The target is an armadillo repeat-containing domain-containing protein from Delphacidae.

Target sequence: MFSTFKSLKQRTSKNKPERKEFLKLLVHEFNNTPSQEMKQQTLANLANFAYDPINYGYLKENSILNVFMDTLNDGDPILVRFAAAGLCNIVLDPETKDYVIANGGIEAISRCLSSKDEQTVESCITALMYLVTNESKAAITSAEVIQCMLLFADSTNVRLSNLAKIFLEDYCTPQQIDAVKNSVQFIPLPTT

Starting minibinder sequence: MFEEQLDLQIEFFRLVKKSGDPEEIKEFAKKFVELFDDESPFPFNEEDKEEFAENYVSILKRFL

A model of the two together, with the target as the first chain:
Amino acid sequence: MFSTFKSLKQRTSKNKPERKEFLKLLVHEFNNTPSQEMKQQTLANLANFAYDPINYGYLKENSILNVFMDTLNDGDPILVRFAAAGLCNIVLDPETKDYVIANGGIEAISRCLSSKDEQTVESCITALMYLVTNESKAAITSAEVIQCMLLFADSTNVRLSNLAKIFLEDYCTPQQIDAVKNSVQFIPLPTT
Amino acid sequence: MFEEQLDLQIEFFRLVKKSGDPEEIKEFAKKFVELFDDESPFPFNEEDKEEFAENYVSILKRFL
């Protein structure tokens, strides 16, 4: 998978126009490849660019944010995993955070908490925590989301349980948590 | 790689909770750069790593 990056390093310069052109090529490949394996590899590569804030402008110019958000609804769980991974990094950018909140991203990411793919869930918990503002906090700390975090906190997957515990400890009030725990009926996980 | 990223995310959230020390957060951000540099088509020199770490600290202060 990632040996392709090392080959491209040899051909590119360190300046920003080269990064812009390379990202255009990746987006074109993602949109046009008939190969599901190449589509998965290309999306993983795009998600990796979201680690570095220097790339945020280029990712926005190429509509990759919309690619990530739309792909959360894809039937291929590997594509969903990579889209969630890309989103959880790029939402650190303030303009991207505002765009995601304004365009239904909290609801879309929250729906992915019901995914069977644990890495998708872990990335989505991370993304939700990065999306918290004074205005978005109520939507992110919904009863449905808190119920998911309480279940994940008991998971044998240590990464998942740690993320869920952090969410509950740092972003939820004891009153919110107690209200969900005192429900005599589990609130159903969101479905798409 | 994504699994290692999620482990680093947990380390970050715990650093913010534990101390919030900007130098510790900066050293954490350099761990992200090292993980990504091996996978990146664009080589990171020490200036790029420092810029990444400073940007990362600036962004993450919103959680302190």

Every structure described here, and every gain, loss or lack of change in binding, is computed rather than measured.

The first candidate makes two mutations in the binder's first helix, I10L and F12A. I10 rests against target R159, N162 and L163, and F12 against target Y130. The pair is predicted to bind worse than the starting design. No reliable pose emerges. Losing the ring against Y130 is a plausible cost, but the two effects cannot be separated here.

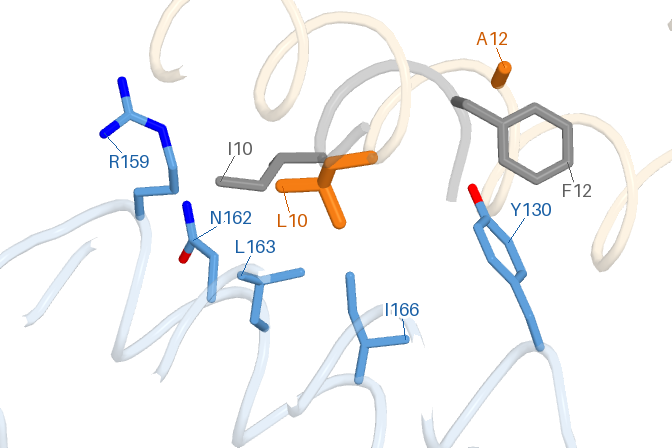
I10L and F12A near target Y130, R159, N162 and L163, with old side chains in gray, new ones in orange and target residues in blue. Throughout, dashed lines are the polar contacts of just the one model drawn; the text goes by what most predictions agree on, which may be fewer bonds.

N55Q lengthens an amide side chain in the binder's third helix, where N55 lies against target P53. Computed binding is about the same, so the starting design remains the current lead. Q55 only grazes target P53 and I54, suggesting that this contact contributes little.

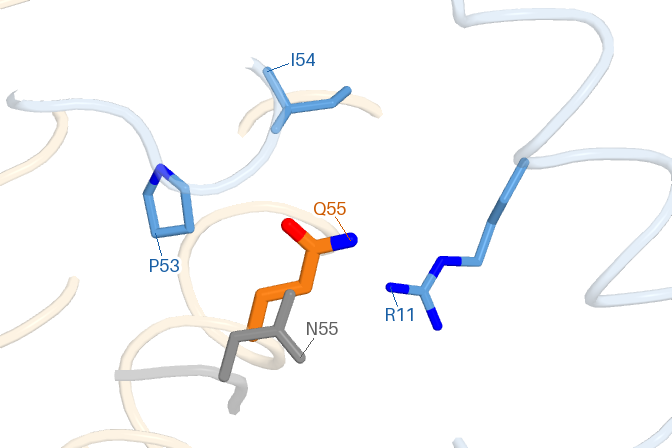
N55Q beside target P53 and I54.

D7Y replaces a first-helix aspartate that forms a salt bridge with target R159. The modelled interaction gets weaker, and the binder's placement becomes uncertain. Tyrosine is bulkier and cannot supply the negative charge that pairs with arginine, which probably explains the loss.

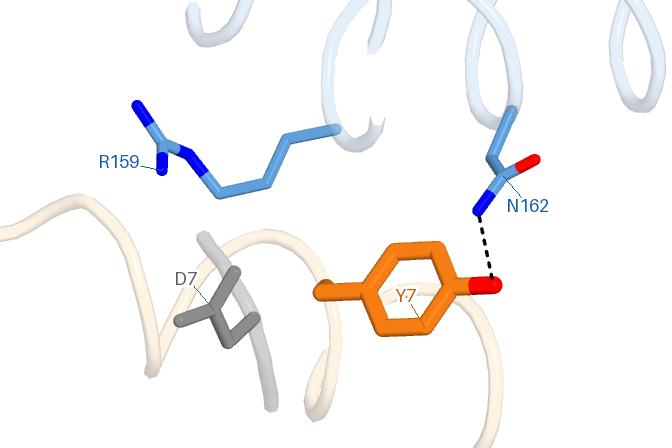
D7Y beside target R159 and N162.

The next candidate combines D7A, F42Y and Y56D. Binder D7 pairs with target R159, loop residue F42 sits against target E18, R19, F22 and F49, and Y56 in the third helix covers target L92. Computed binding goes down sharply, with no dependable pose. Removing a salt bridge, adding a hydroxyl near aromatic side chains and putting a charge against leucine could each be costly.

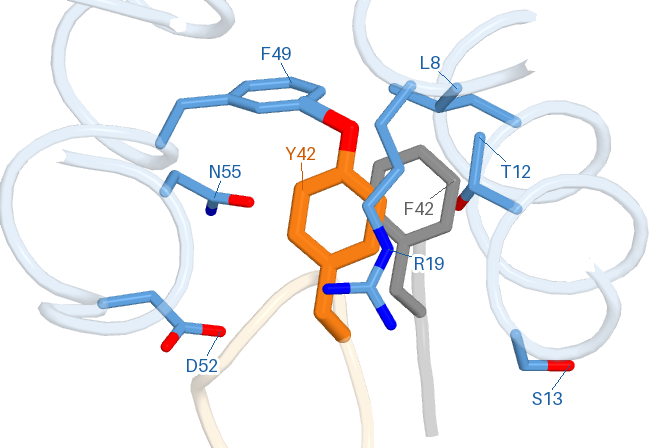
F42Y with target L8, R19, F49 and D52 among its surroundings.

M1S, F13Y and F63H come together. At the binder's ends, M1 brushes target N48 and Y51, and F63 leans on target Y130. F13, in the first helix, nestles among target T126, M129, Y130, L163 and I166. This candidate is predicted to bind worse and cannot be placed with confidence. The largely hydrophobic site around F13 may have no room or partner for a hydroxyl, though the other mutations could contribute.

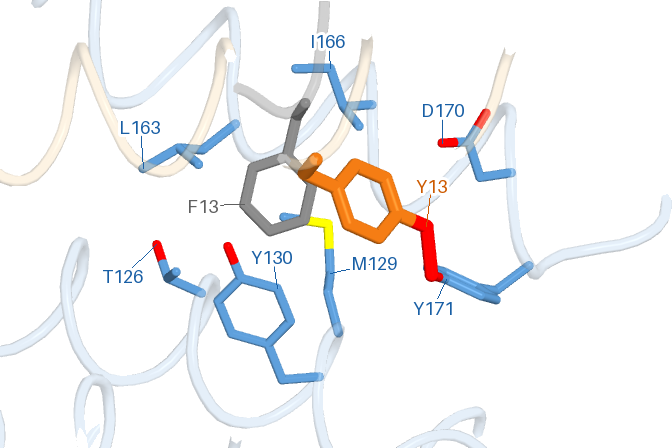
F13Y among target T126, M129, Y130, L163 and I166.

S40T adds a methyl group to a binder loop residue that only skims target F5 and K9. It is predicted to weaken binding, although this result is less certain. There is no trustworthy pose, and such slight original contacts do not explain the change.

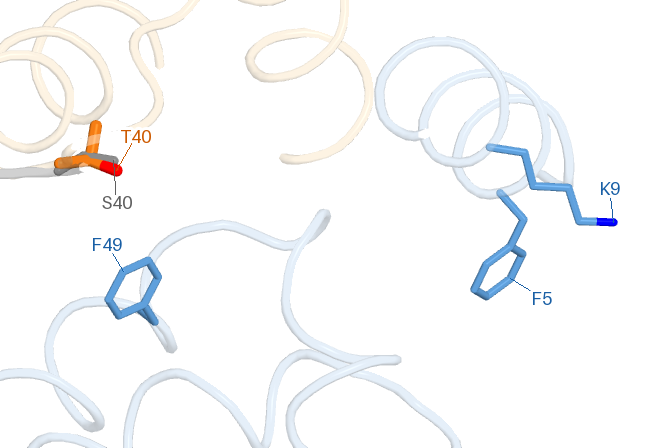
S40T near target F5, K9 and F49.

F2D changes the start of the binder's first helix, where F2 fits against target A47, N48, F82 and A85. Computed binding goes down and the binder finds no well-defined position. A small, charged aspartate is likely a poor substitute for a ring on this mostly nonpolar patch, since burying it would cost its interactions with water.

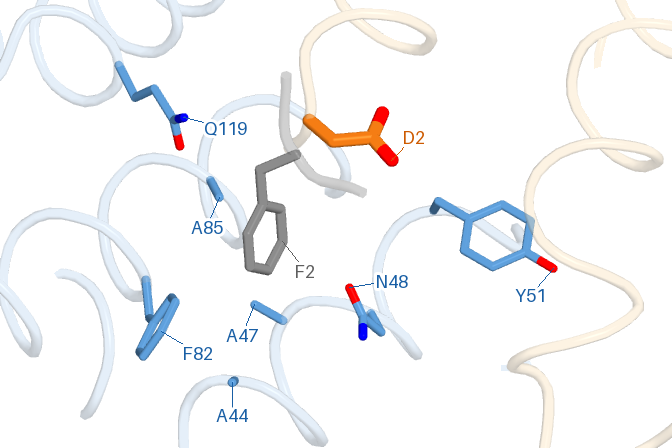
F2D near target A47, N48, F82 and A85.

Next come F12K and E39A. Binder F12 lies on target Y130, while E39, in the second helix, makes only glancing contact with target F2, F5 and N48. The modelled interaction gets weaker, leaving the pose unresolved. Both candidates that remove the F12 ring have fared worse, which suggests that it matters, although each carries a second mutation.

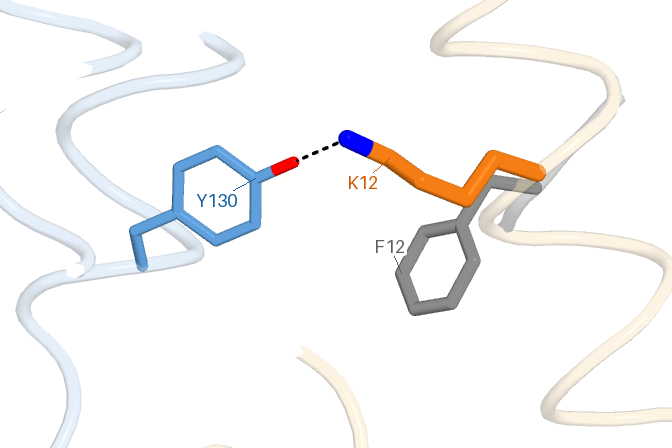
F12K beside target Y130.

K17R, F36Y and F63H are made together. On the binder, first-helix K17 forms a salt bridge with target D170, second-helix F36 touches target Y51, and F63 touches target Y130. The combination is predicted to strengthen binding and becomes the current lead.

R17 keeps the salt bridge, and Y36 reaches target N48 and D52 as well as Y51. H63 stays against Y130, contacts target L92 and hydrogen bonds to its backbone. Elsewhere, binder K18 pairs with D170, R14 meets target I166 and the F32 backbone hydrogen bonds to Y51, while F13 loses contact with target T126. Adding polar interactions while keeping the rings may be what helps, but no single mutation can be credited.

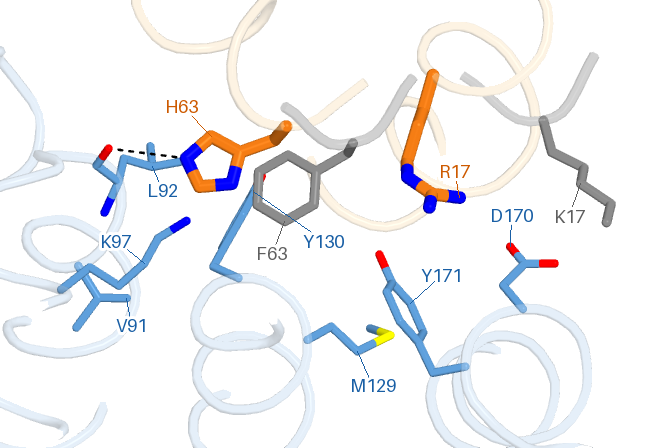
F63H and K17R near target L92, Y130 and D170.

Y36M swaps the binder's new tyrosine, which spans target N48, Y51 and D52, for a flexible nonpolar chain. Computed binding is essentially unchanged, and the current lead keeps Y36. M36 touches only Y51. The backbone hydrogen bond from binder F32 disappears, while binder E51 gains a salt bridge with target K16. These changes may offset each other, and a ring does not seem essential at position 36.

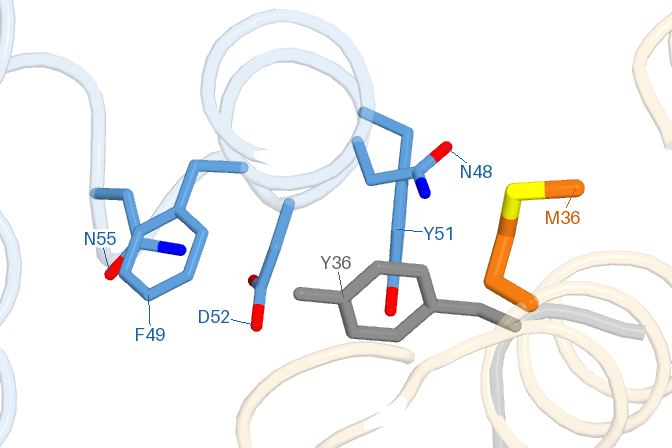
Y36M beside target N48, Y51 and D52.

E51R and F52Y alter neighbors in the binder's third helix. E51 hardly reaches target I54, whereas F52 lies across target Y51, D52 and P53. The candidate is predicted to bind worse. The pose shifts, with R51 making no lasting contact and Y52 retaining only P53. Binder R17 gains a salt bridge with target E169 and F13 regains T126, but hydrogen bonds from binder E3 to target R159 and from binder Q9 to target Y130 are lost. Either mutation may have disturbed the fit along the first helix.

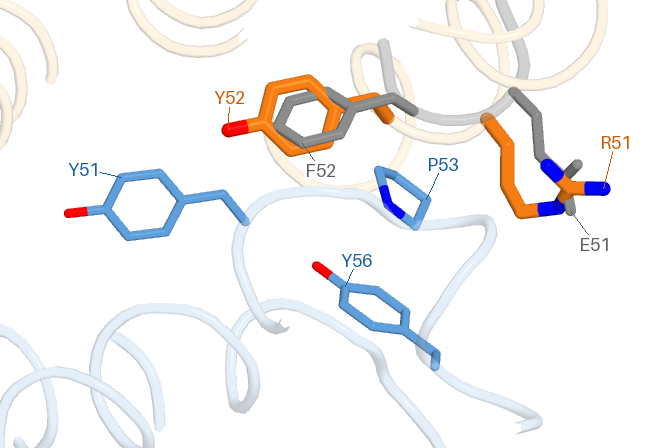
F52Y and E51R near target Y51, P53 and Y56, with the old binder laid onto the new pose.

The next set is R17L, Y36N and E51W. Binder R17 pairs with target D170, Y36 covers target N48, Y51 and D52, and E51 just brushes target I54. The modelled interaction gets much weaker, and no credible pose remains. Leucine cannot form the salt bridge, asparagine offers little nonpolar surface and tryptophan adds considerable bulk, so there are several possible causes.

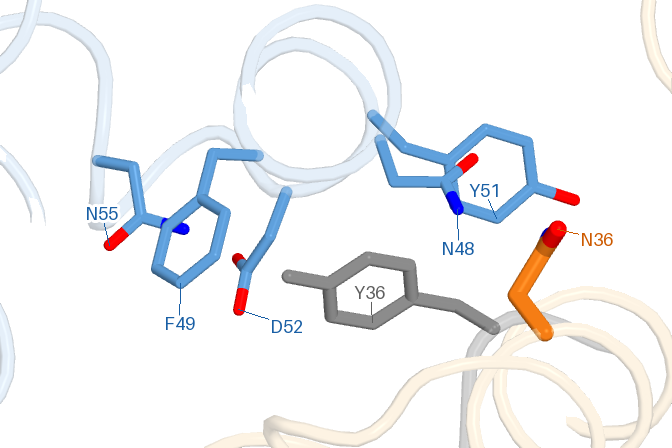
Y36N near target N48, Y51 and D52, with the variant laid onto the earlier design's pose.

L8V and F13H both fall in the binder's first helix. L8 has marginal contact with target Y51, and F13 sits against target M129, Y130 and I166. Computed binding drops steeply and the pose is undetermined. As with F13Y, a more polar ring at this hydrophobic site is a likely cause. Valine also favors helices less than leucine does, so L8V may share the blame.

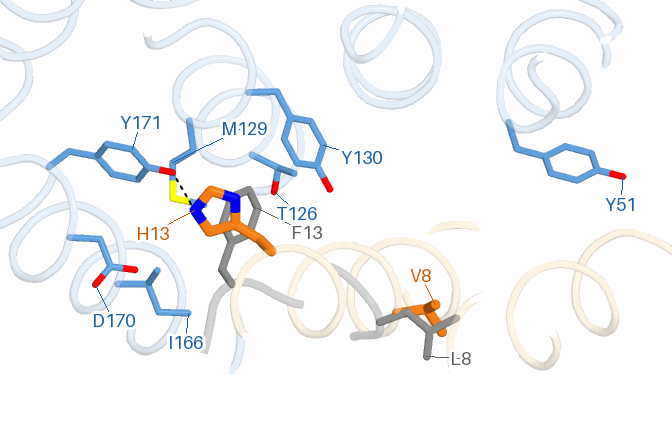
F13H and L8V near target Y51, M129, Y130 and I166.

I10L now appears alone, replacing the binder isoleucine that rests on target R159, N162 and L163. It is predicted to bind better and is carried forward in the current lead.

L10 keeps the same partners. Binder F2 gains contact with target A44, L6 reaches target S123, and Q9 hydrogen bonds to target N89. Meanwhile, binder E3 loses its contacts with R159, and R14 its hydrogen bond to N162. Leucine's shape and stronger preference for helices may seat this segment better. The result also points to F12A as the problem in the first candidate, although the surrounding sequence has changed since then.

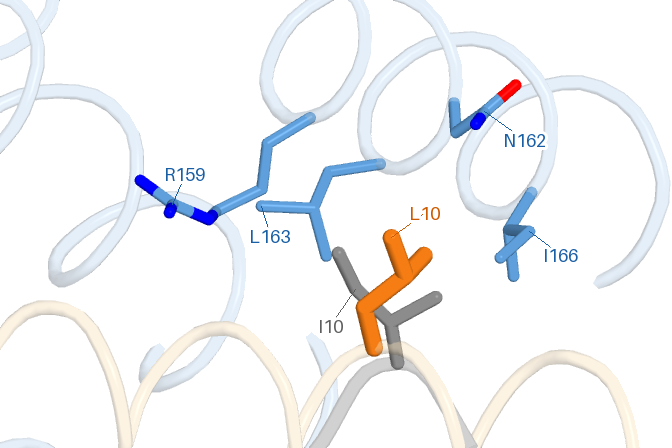
I10L beside target R159, N162, L163 and I166.

E39H and I59V are tried together. Binder E39 has no persistent target contact in the current lead, and I59, in the third helix, rests on target P53 and L92. Computed binding goes up, and both mutations join the current lead.

H39 only grazes target N48, while V59 now lies against target Y130. Binder E3 forms a salt bridge with target R159, M1 settles on target Y51 and F13 regains target T126. In exchange, E3 packs less against target Q119, and Q9 loses its hydrogen bonds to target N89 and Y130. The smaller valine may let the binder settle differently, but the contacts do not show which mutation is responsible.

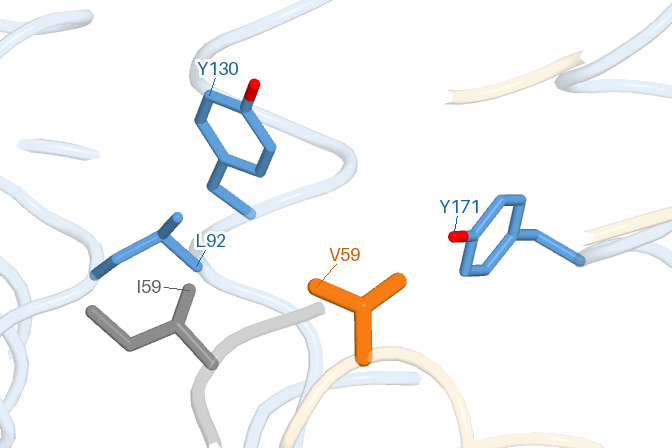
I59V near target L92, Y130 and Y171, with the old binder laid onto the new pose.

F2Y and Q5M change the start of the binder's first helix. F2 fits against target A44, A47, F82 and A85, while Q5 hydrogen bonds to target N89 and the backbone of A85. The pair is predicted to weaken binding greatly, and yields no reliable placement. Methionine cannot replace those hydrogen bonds, and the tyrosine hydroxyl may crowd a nonpolar site.

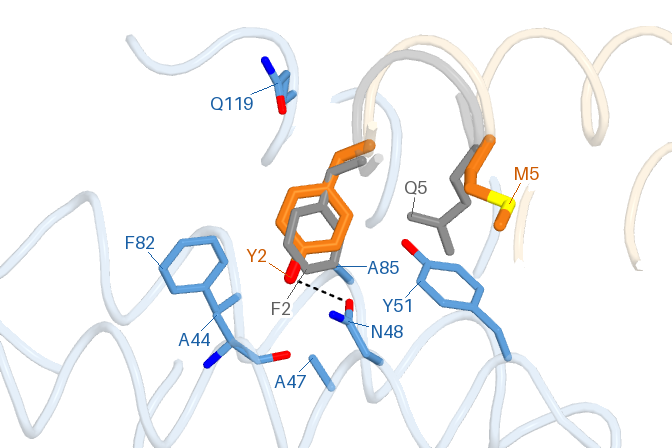
F2Y and Q5M near target A44, A47, F82 and A85.

The best design overall carries I10L, K17R, F36Y, E39H, I59V and F63H. It is predicted to bind far better than the starting design, and its interface is modelled with confidence.

Final sequence: MFEEQLDLQLEFFRLVRKSGDPEEIKEFAKKFVELYDDHSPFPFNEEDKEEFAENYVSVLKRHL

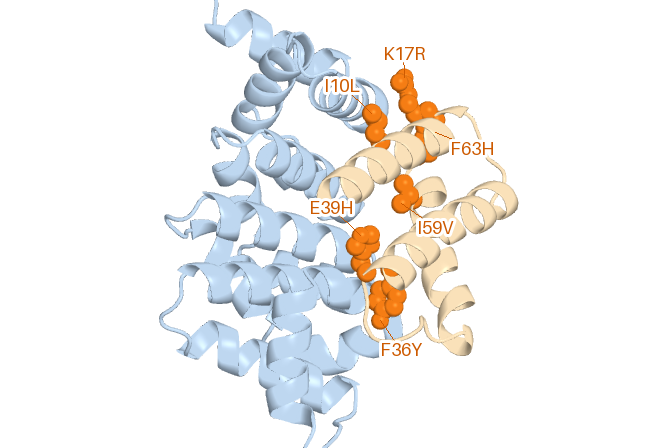
The final complex, with the target in pale blue, the binder in pale orange and side chains that differ from the start as orange spheres.

For this target, the predictions favor a first helix that combines hydrophobic anchors with well-placed polar groups. Phenylalanine suits binder position 2, against target A44, A47, F82 and A85, and positions 12 and 13, around target Y130. Leucine is preferred to isoleucine at position 10. Binder E3 and D7 offer negative charge to target R159, R17 offers positive charge to target E169 and D170, and Q5 hydrogen bonds to target A85 and N89. The single mutations support F2, D7 and L10 most directly, while the rest is inferred from contacts and combined changes.

Beyond that helix, the favored design places binder P41 and F42 against target F22 and F49, F52 against target Y51 and P53, Y56 against target L92, and V59 against target Y130. Binder position 36 accepts tyrosine or methionine, and position 55 either amide. The predictions argue against putting aspartate at position 2 or removing the charge at 7. More tentatively, they discourage polar rings at 2 and 13, and losing the ring at 12, the amide at 5 or the positive charge at 17.